Fitting a minibinder to the helical face of a cytochrome c

How do you grip a protein surface where leucines, alanines and valines lie among charged and polar side chains? Nonpolar patches need covering, yet any polar group stripped of water needs a new partner. That was the problem posed by a largely helical site on a cytochrome c from unclassified Candidatus Rokubacteria. Every structure and outcome here was computed, with predicted complexes judged at their interface, and nothing was measured.

The target sequence, possibly one domain of the protein: MLFASALFCSGTSDSASVTPNPRPVQAQHSTDVQGVRVAPLERDAIAQEMRTMLRSLSLILQGLAVGDLEMAEKAARASGKATMLQSEIARNFPSHFVELDTKVHTRFDQLGDALKTGGRSDLMKRLAALTAYCVACHEMYRLEIPR

The starting 94-residue minibinder: DDVLDALSGLSSSDKALIYALLKLIQDFFQYFDDDDDGPDGFDEFKPIIRLAFKLLNSDDISDDDLKEILKGFAKLLDPMYRYLNDNDIDFFDD

In silico complex, binder last:
């Protein structure tokens, strides 16, 4: 019988900043993304990787929409594991950032495999998860160029 | 993380994809929320965004609706890629 007496201070005062930091994982307020310091060459490599993945995603969606699964597969392979961050560059990044990068490129290849044999529901599920990884990384990390 | 958790709660793979694509596009549009400045024809894609929200609230999504929304998203992402590539804009920078 928890009788904490309704003095939960619910709505008593508007000073809502009483507990500023008990939640290390802020749900949707993503202004506290983790900065990742990069040299200019590393920034350029990541930027090109991201542009290539965006192009791949667009072409995959187009292929699925018109039923051209060969185009969708080629687009998925264009962003497969062969295009992930090289070990020399990846070594300077947080391990979780590198893990996400590896997973995204691996999922592009797996989507390519599924485009040859998979059913529609499986393809949608794979593509949704792949897209969610893109969003998650963008909401967790921001590149910082030393100056 | 949070997006992956939200996707696992959705009732269908089609809705999961539509939701994830909306989030990605929303993140991209943050660079063009002011005046124009984006690729030409962005206003033409507002009906596609509106359709996507409608489909997320629907009980079922027909095959024709799915093809239309995928085609719309693909058309939206293609000019964004070209704009970023032509202007050397980094999608992940401030």
């Amino acid at each position: 019988m928890l009788f904490a007496s309704a003095l939960f201070c619910s709505g008593t005062s508007d000073s809502a900043s009483v507990t500023p930091n008990p939640r290390p994982v802020q749900a949707q307020h993503s202004t506290d993304v983790q900065g990742v310091r990069v040299a200019p060459l590393e920034r350029d490599a990541i930027a090109q990787e991201m542009r290539t993945m965006l192009r791949s995603l667009s072409l995959i969606l187009q292929g699925l929409a018109v039923g051209d699964l060969e185009m969708a597969e080629k687009a998925a392979r264009a962003s497969g594991k062969a295009t992930m961050l090289q070990s020399e560059i990846a070594r300077n990044f947080p391990s979780h950032f590198v893990e996400l990068d590896t997973k995204v490129h691996t999922r592009f290849d797996q989507l390519g495999d599924a485009l040859k044999t998979g059913g529609r529901s499986d393809l949608m599920k794979r593509l949704a998860a792949l897209t969610a990884y893109c969003v998650a990384c963008h909401e967790m990390y921001r590149l910082e160029i030393p100056r | 993380d949070d997006v992956l958790d939200a996707l696992s709660g959705l009732s269908s793979s089609d809705k999961a994809l539509i939701y994830a694509l909306l989030k990605l596009i929303q993140d991209f549009f943050q660079y063009f929320d002011d005046d124009d400045d984006g690729p030409d024809g962005f206003d033409e894609f507002k009906p596609i965004i509106r359709l996507a929200f409608k489909l997320l609230n629907s009980d079922d999504i027909s095959d024709d609706d799915l093809k239309e929304i995928l085609k719309g998203f693909a058309k939206l992402l293609d000019p964004m890629y070209r704009y970023l590539n032509d202007n050397d804009i980094d999608f992940f920078d401030d």

The binder met the target mainly through its second and fourth helices and its tail. Each round edited the parent sequence, meaning the best design so far, and was compared with it. Edited positions always belong to the binder.

In round one, D27Q was swapped into the second helix, and it boosted predicted binding. The aspartate had sat near the target's E139, negative beside negative. Glutamine hydrogen-bonded to the target's H138 and the backbone of V135, so the gain plausibly came from trading repulsion for polar partners. Although the binder's K23 lost its salt bridge to target E139, this became the parent sequence.

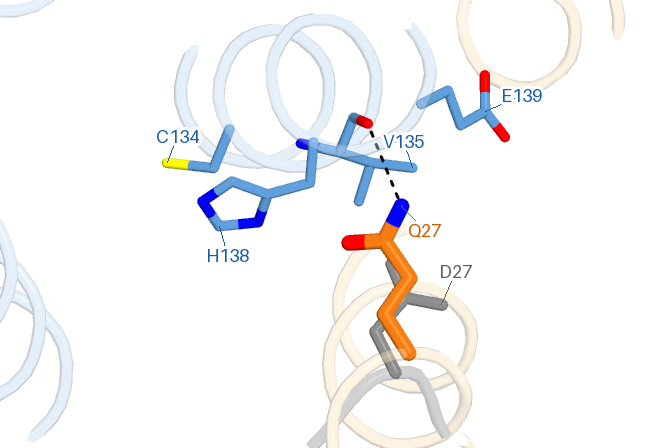
D27Q near target V135, H138 and E139, with the old side chain gray, the new one orange and target residues blue. These views use one predicted model apiece and draw its polar contacts as dashes; the text counts only contacts that most of the models share.

Round two combined A16V, L77I and D93E, and the prediction amounted to a neutral change. In the second helix, valine made fuller contact with target A128, and in the tail, glutamate formed a salt bridge with target R43. On the fourth helix, isoleucine met target L54, L57 and S58 just as leucine had. The added contacts brought no net gain, and the edits were dropped.

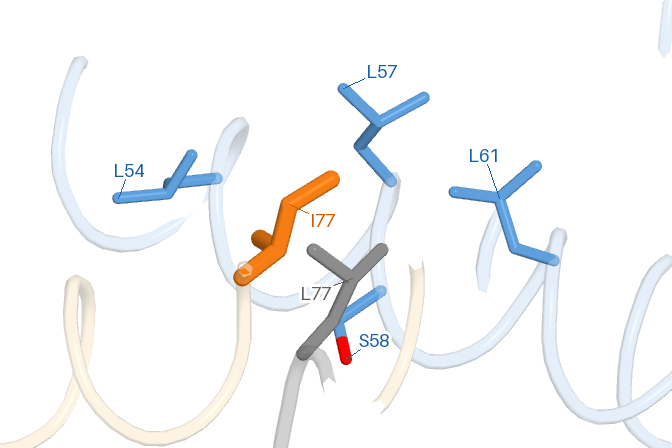
L77I beside target L54, L57, S58 and L61.

With D34E and L77I introduced in round three, binding was expected to stay about the same. Neither acid at loop position 34 held on to the target, and isoleucine again kept leucine's partners. Position 77 apparently accepted either branching pattern, though the parent sequence retained leucine.

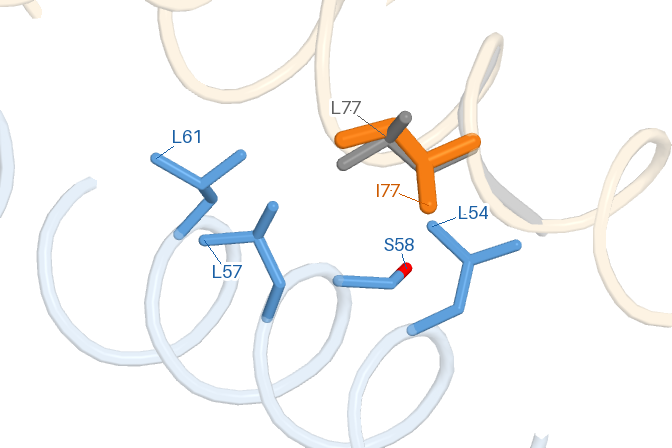
L77I with target L54, L57, S58 and L61 around it.

For round four the edits were L24F, A74E and L84R, and predicted binding worsened sharply. No reliable complex emerged. In the parent sequence, L24 lay against target T131 and V135, A74 against L61 and Q62, and L84 against R51. A bulky ring, an acid in a snug spot, or arginine facing arginine could each have been responsible.

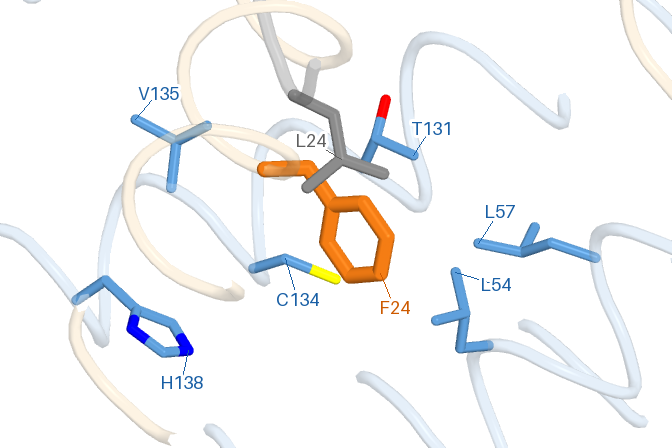
L24F among target residues including T131, V135 and H138.

Placed in the fourth helix in round five, D78R did not alter modelled binding. Aspartate had only grazed target R55 and S58, while the longer arginine hydrogen-bonded to Q62. A bond at the rim may earn little because water competes for it. The edit was not kept.

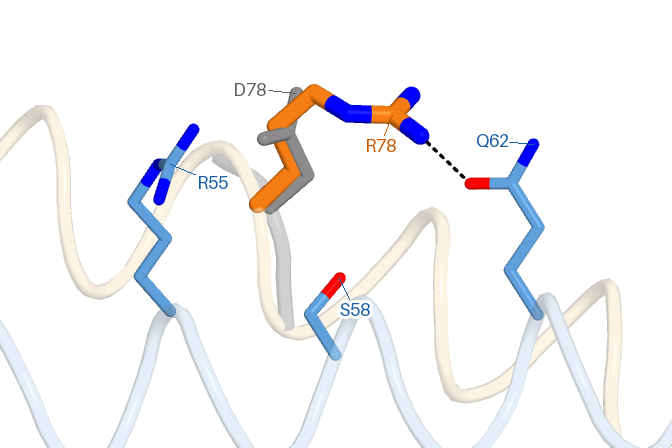
D78R near target R55, S58 and Q62.

Round six paired L70F with D78L, and the computed result was a setback. L70, on the fourth helix, had covered target L64 and A65, and phenylalanine reached L61 and M124 as well. Leucine at 78 merely brushed target S58. The ring may have crowded the interface, or the exposed leucine may have been costly, but touching more residues did not ensure a better design.

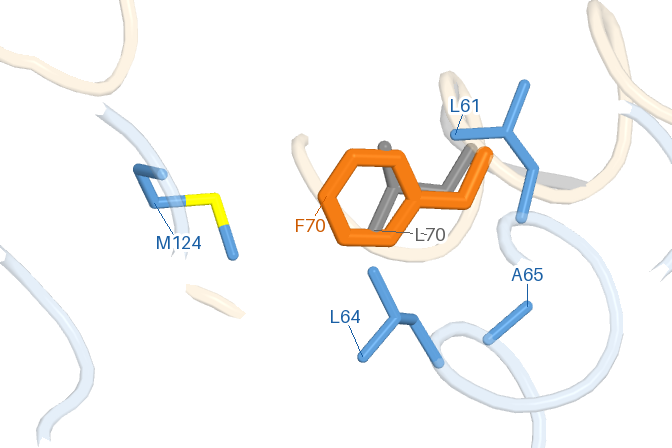
L70F beside target L61, L64, A65 and M124.

When V3A, A16I and K67R went in for round seven, predicted binding stayed about level. Shortening V3 in the first helix gave up target A132 and V135, while isoleucine at 16 settled against A128. Position 67, on the fourth helix, skimmed target A65 with either side chain. A loss and a gain may have cancelled, and the parent sequence stood.

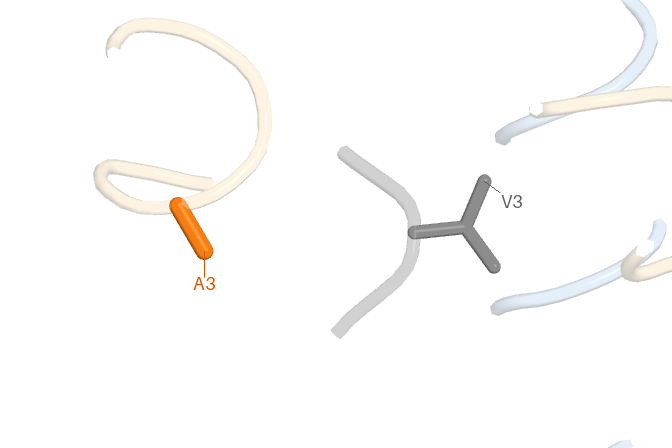
V3A, with the old binder overlaid on the new pose and no target residue close enough to draw.

Round eight concerned Q30I and L84V, with which modelled binding worsened. Position 30, in the second helix, lost a faint touch on target F3, and the shorter valine on the fourth helix scarcely reached target R51. The binder shifted, and its Q27 lost its hydrogen bonds to the target. Leucine's reach may matter at 84, although neither edit was tested alone.

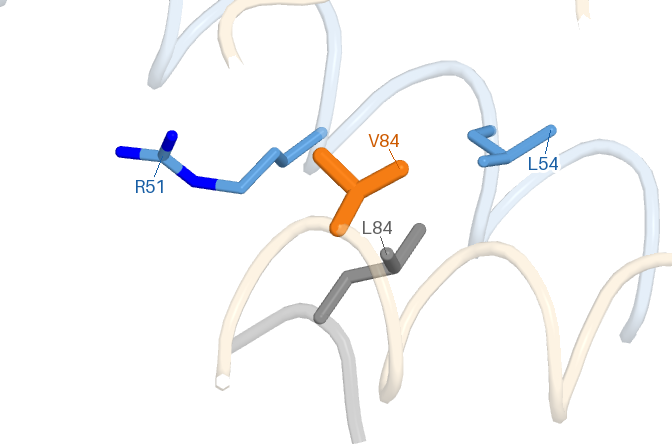
L84V next to target R51 and L54.

Swapped in for round nine, L7F, Q30L and F92I impaired predicted binding. In the tail, F92 had nestled among target I46, M50, H138, Y141 and L143, whereas isoleucine only grazed H138. Position 7, in the first helix, lost target A128, position 30 held nothing, and the binder moved. The lost aromatic contacts were a plausible cause, though not an isolated one.

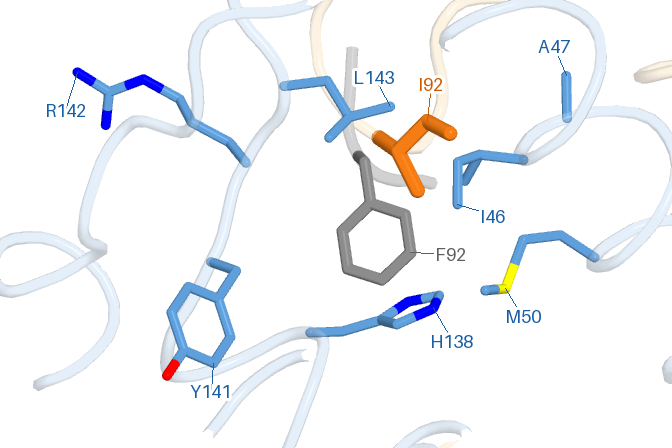
F92I near target residues including I46, M50, H138 and Y141.

Round ten brought D1M and Y31E, in sum a predicted improvement. At the binder's N-terminus, aspartate had hovered by target A136 and E139, while methionine lay against Y133 and A136. Position 31, in the second helix, had no steady partner before or after. Replacing an acid with a flexible nonpolar chain may have helped, but the credit belonged to the pair, and both entered the parent sequence.

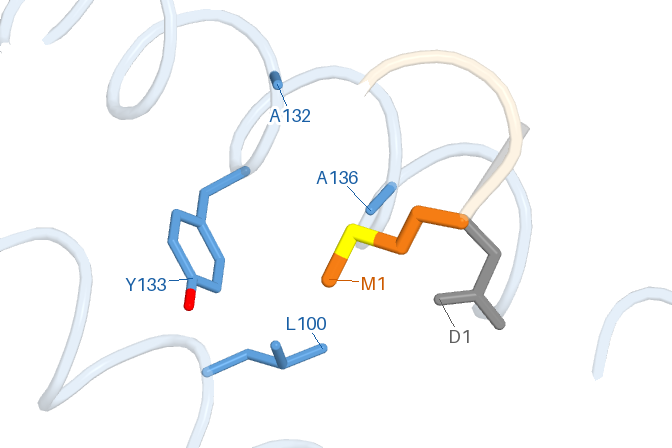
D1M near target L100, A132, Y133 and A136.

With S13P in the second helix in round eleven, binding was expected to remain much the same. Serine had hydrogen-bonded to target S121 and touched K125. Proline lost that bond but rested against target S121, M124 and K125, which perhaps compensated. Serine stayed.

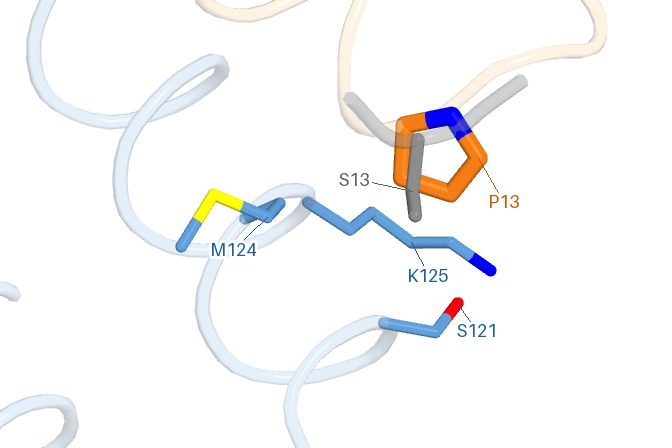
S13P beside target S121, M124 and K125.

In round twelve the edit was L21N, and computed binding fell steeply. Leucine had reached from the second helix to target L61 and T131, and with asparagine no dependable arrangement was found. Here a single edit was responsible, probably because a short polar amide cannot replace hydrocarbon in a sheltered, nonpolar spot.

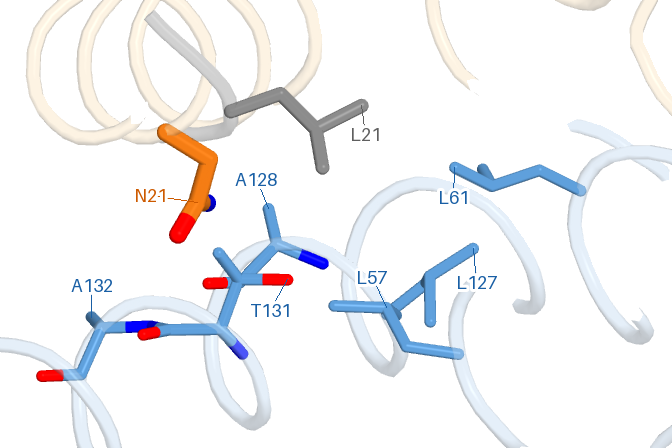
L21N overlaid on the earlier design's pose, near target L57, L61, L127 and T131.

Put into the parent sequence in round thirteen, K67Y and F91D badly impaired predicted binding. Tyrosine made firmer contact with target A65, but aspartate in the tail abandoned phenylalanine's hold on target L54 and H138. The binder shifted, and its L70 left target L64. Exchanging a ring for a charge was a likely contributor, though the tyrosine could not be cleared.

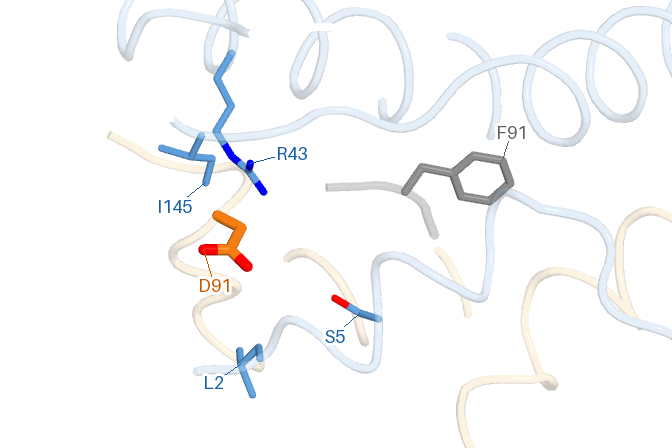
F91D, with the old binder overlaid on the new pose, and target L2, S5, R43 and I145.

Round fourteen joined D14A, F73N and Y81W, and the prediction was a severe setback. No trustworthy complex formed. D14, in the second helix, and F73, in the fourth, had only skimmed target M124 and L61 respectively, while Y81 had lain across R51, L54 and R55. Tryptophan may have been too large, or losing F73 may have undermined the binder's own core.

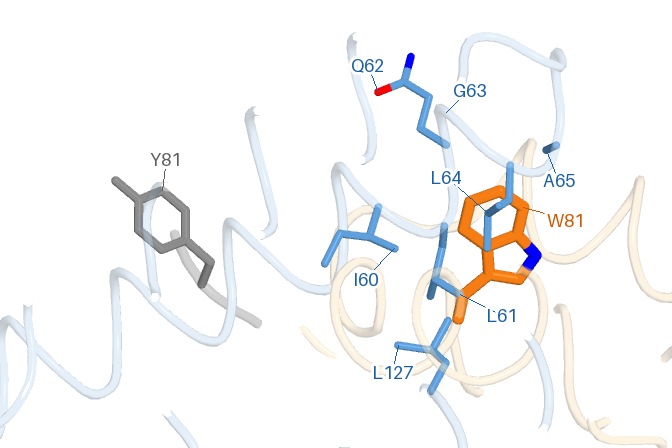
Y81W overlaid on the earlier design's pose, with target residues including L61, Q62, L64 and A65.

Once D2T, F32N and D94Q were introduced in round fifteen, binding was predicted to improve. Loop position 2 and second-helix position 32 had no steady target contact either way, and the terminal glutamine gave up a salt bridge to target R43. These local contacts did not explain the gain. The binder did shift, however: Q27 moved from target V135 toward H138, and E31 hydrogen-bonded to that histidine, which may have helped. All three edits were carried forward.

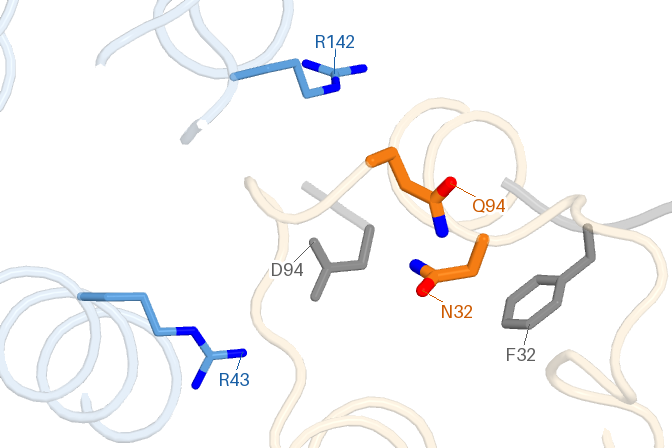
D94Q and F32N, shown with target R43 and R142.

For round sixteen it was K23V, D78R and Y81E, and predicted binding worsened. Valine kept the second helix's contact with target V135, and arginine only brushed S58 and Q62. Glutamate at 81 retained target R51 and L54 but lost R55. The binder moved, loosening the hold of Q27 and E31 on target H138. Since D78R alone had been neutral earlier, suspicion fell on the other edits.

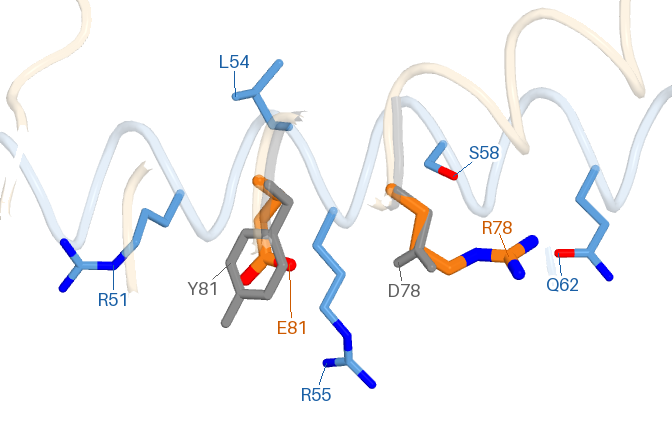
Y81E and D78R, with the old binder overlaid on the new pose, near target R51, L54, R55, S58 and Q62.

Swapped in for round seventeen, L4F and S13P left modelled binding essentially unchanged. On the first helix, phenylalanine kept target A132 and Y133 but lost A129. Proline again gave up the hydrogen bond to target S121, and as the binder shifted, its L7 left target A128. These losses seemed tolerable, but neither edit was adopted.

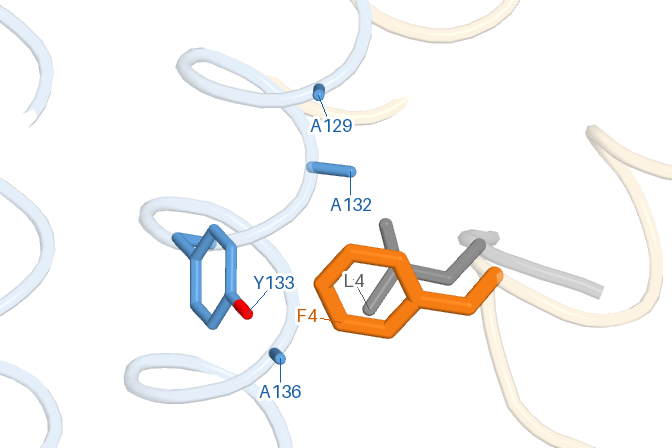
L4F beside target A129, A132, Y133 and A136.

Round eighteen combined L21H, K67Y and F91Q, which amounted to a large predicted setback. The binder had no credible placement. In the parent sequence, L21 touched target L61, K67 skimmed A65, and F91 no longer had a steady partner. Histidine's polarity at 21 would fit the asparagine result, but K67Y had also appeared in a much poorer design, so the cause remained uncertain.

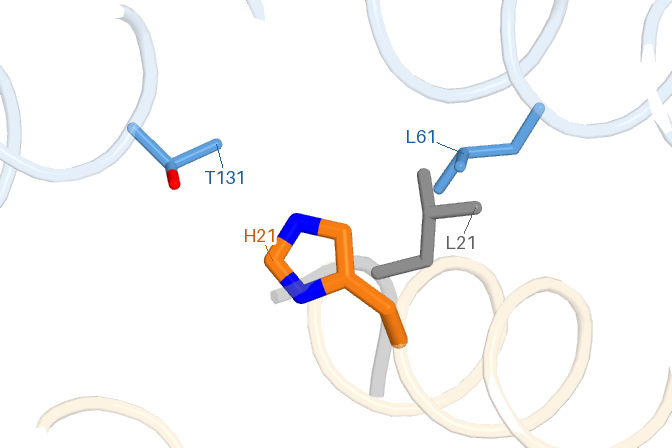
L21H near target L61 and T131.

The best design overall came from round fifteen. It carried D1M, D2T, D27Q, Y31E, F32N and D94Q, had a confidently modelled interface, and was predicted to bind far better than the start.

Its sequence: MTVLDALSGLSSSDKALIYALLKLIQQFFQENDDDDDGPDGFDEFKPIIRLAFKLLNSDDISDDDLKEILKGFAKLLDPMYRYLNDNDIDFFDQ

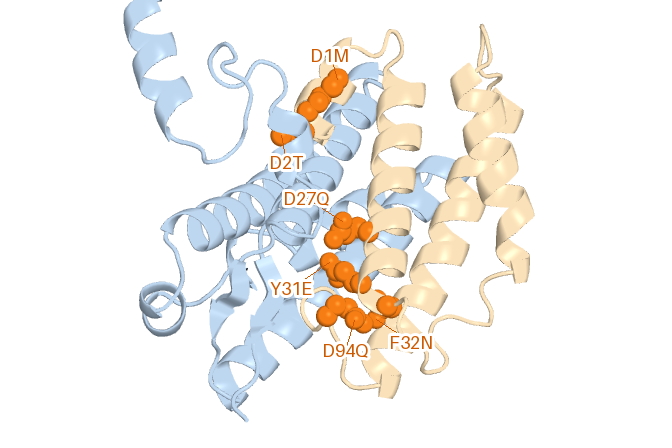
The whole final complex, with the target pale blue, the binder pale orange and side chains that differ from the start as orange spheres.

So what does this target want? The predictions favored a nonpolar center: binder L17, A20, L21 and L24 against target L61, L127, A128, T131 and V135, and binder L70, A74, L77 and M80 along the target helix from L54 to A65. Leucine at 21 had the clearest support, while 77 also accepted isoleucine. Binder Y81 lay across target R51, L54 and R55, and the first helix added V3, L4 and L7 around target A128 to V135.

At the rim, the predictions favored matched polar groups: a neutral amide at binder position 27 and glutamate at 31 by target H138, with E31 also pairing with target R142, and binder D14 and D63 facing target R120. They argued against an acid at 27 and a polar side chain at 21. Less firmly, because those edits came in groups, they discouraged larger residues at 24, 70 and 74, replacing Y81, shortening L84 and removing the tail's aromatic rings.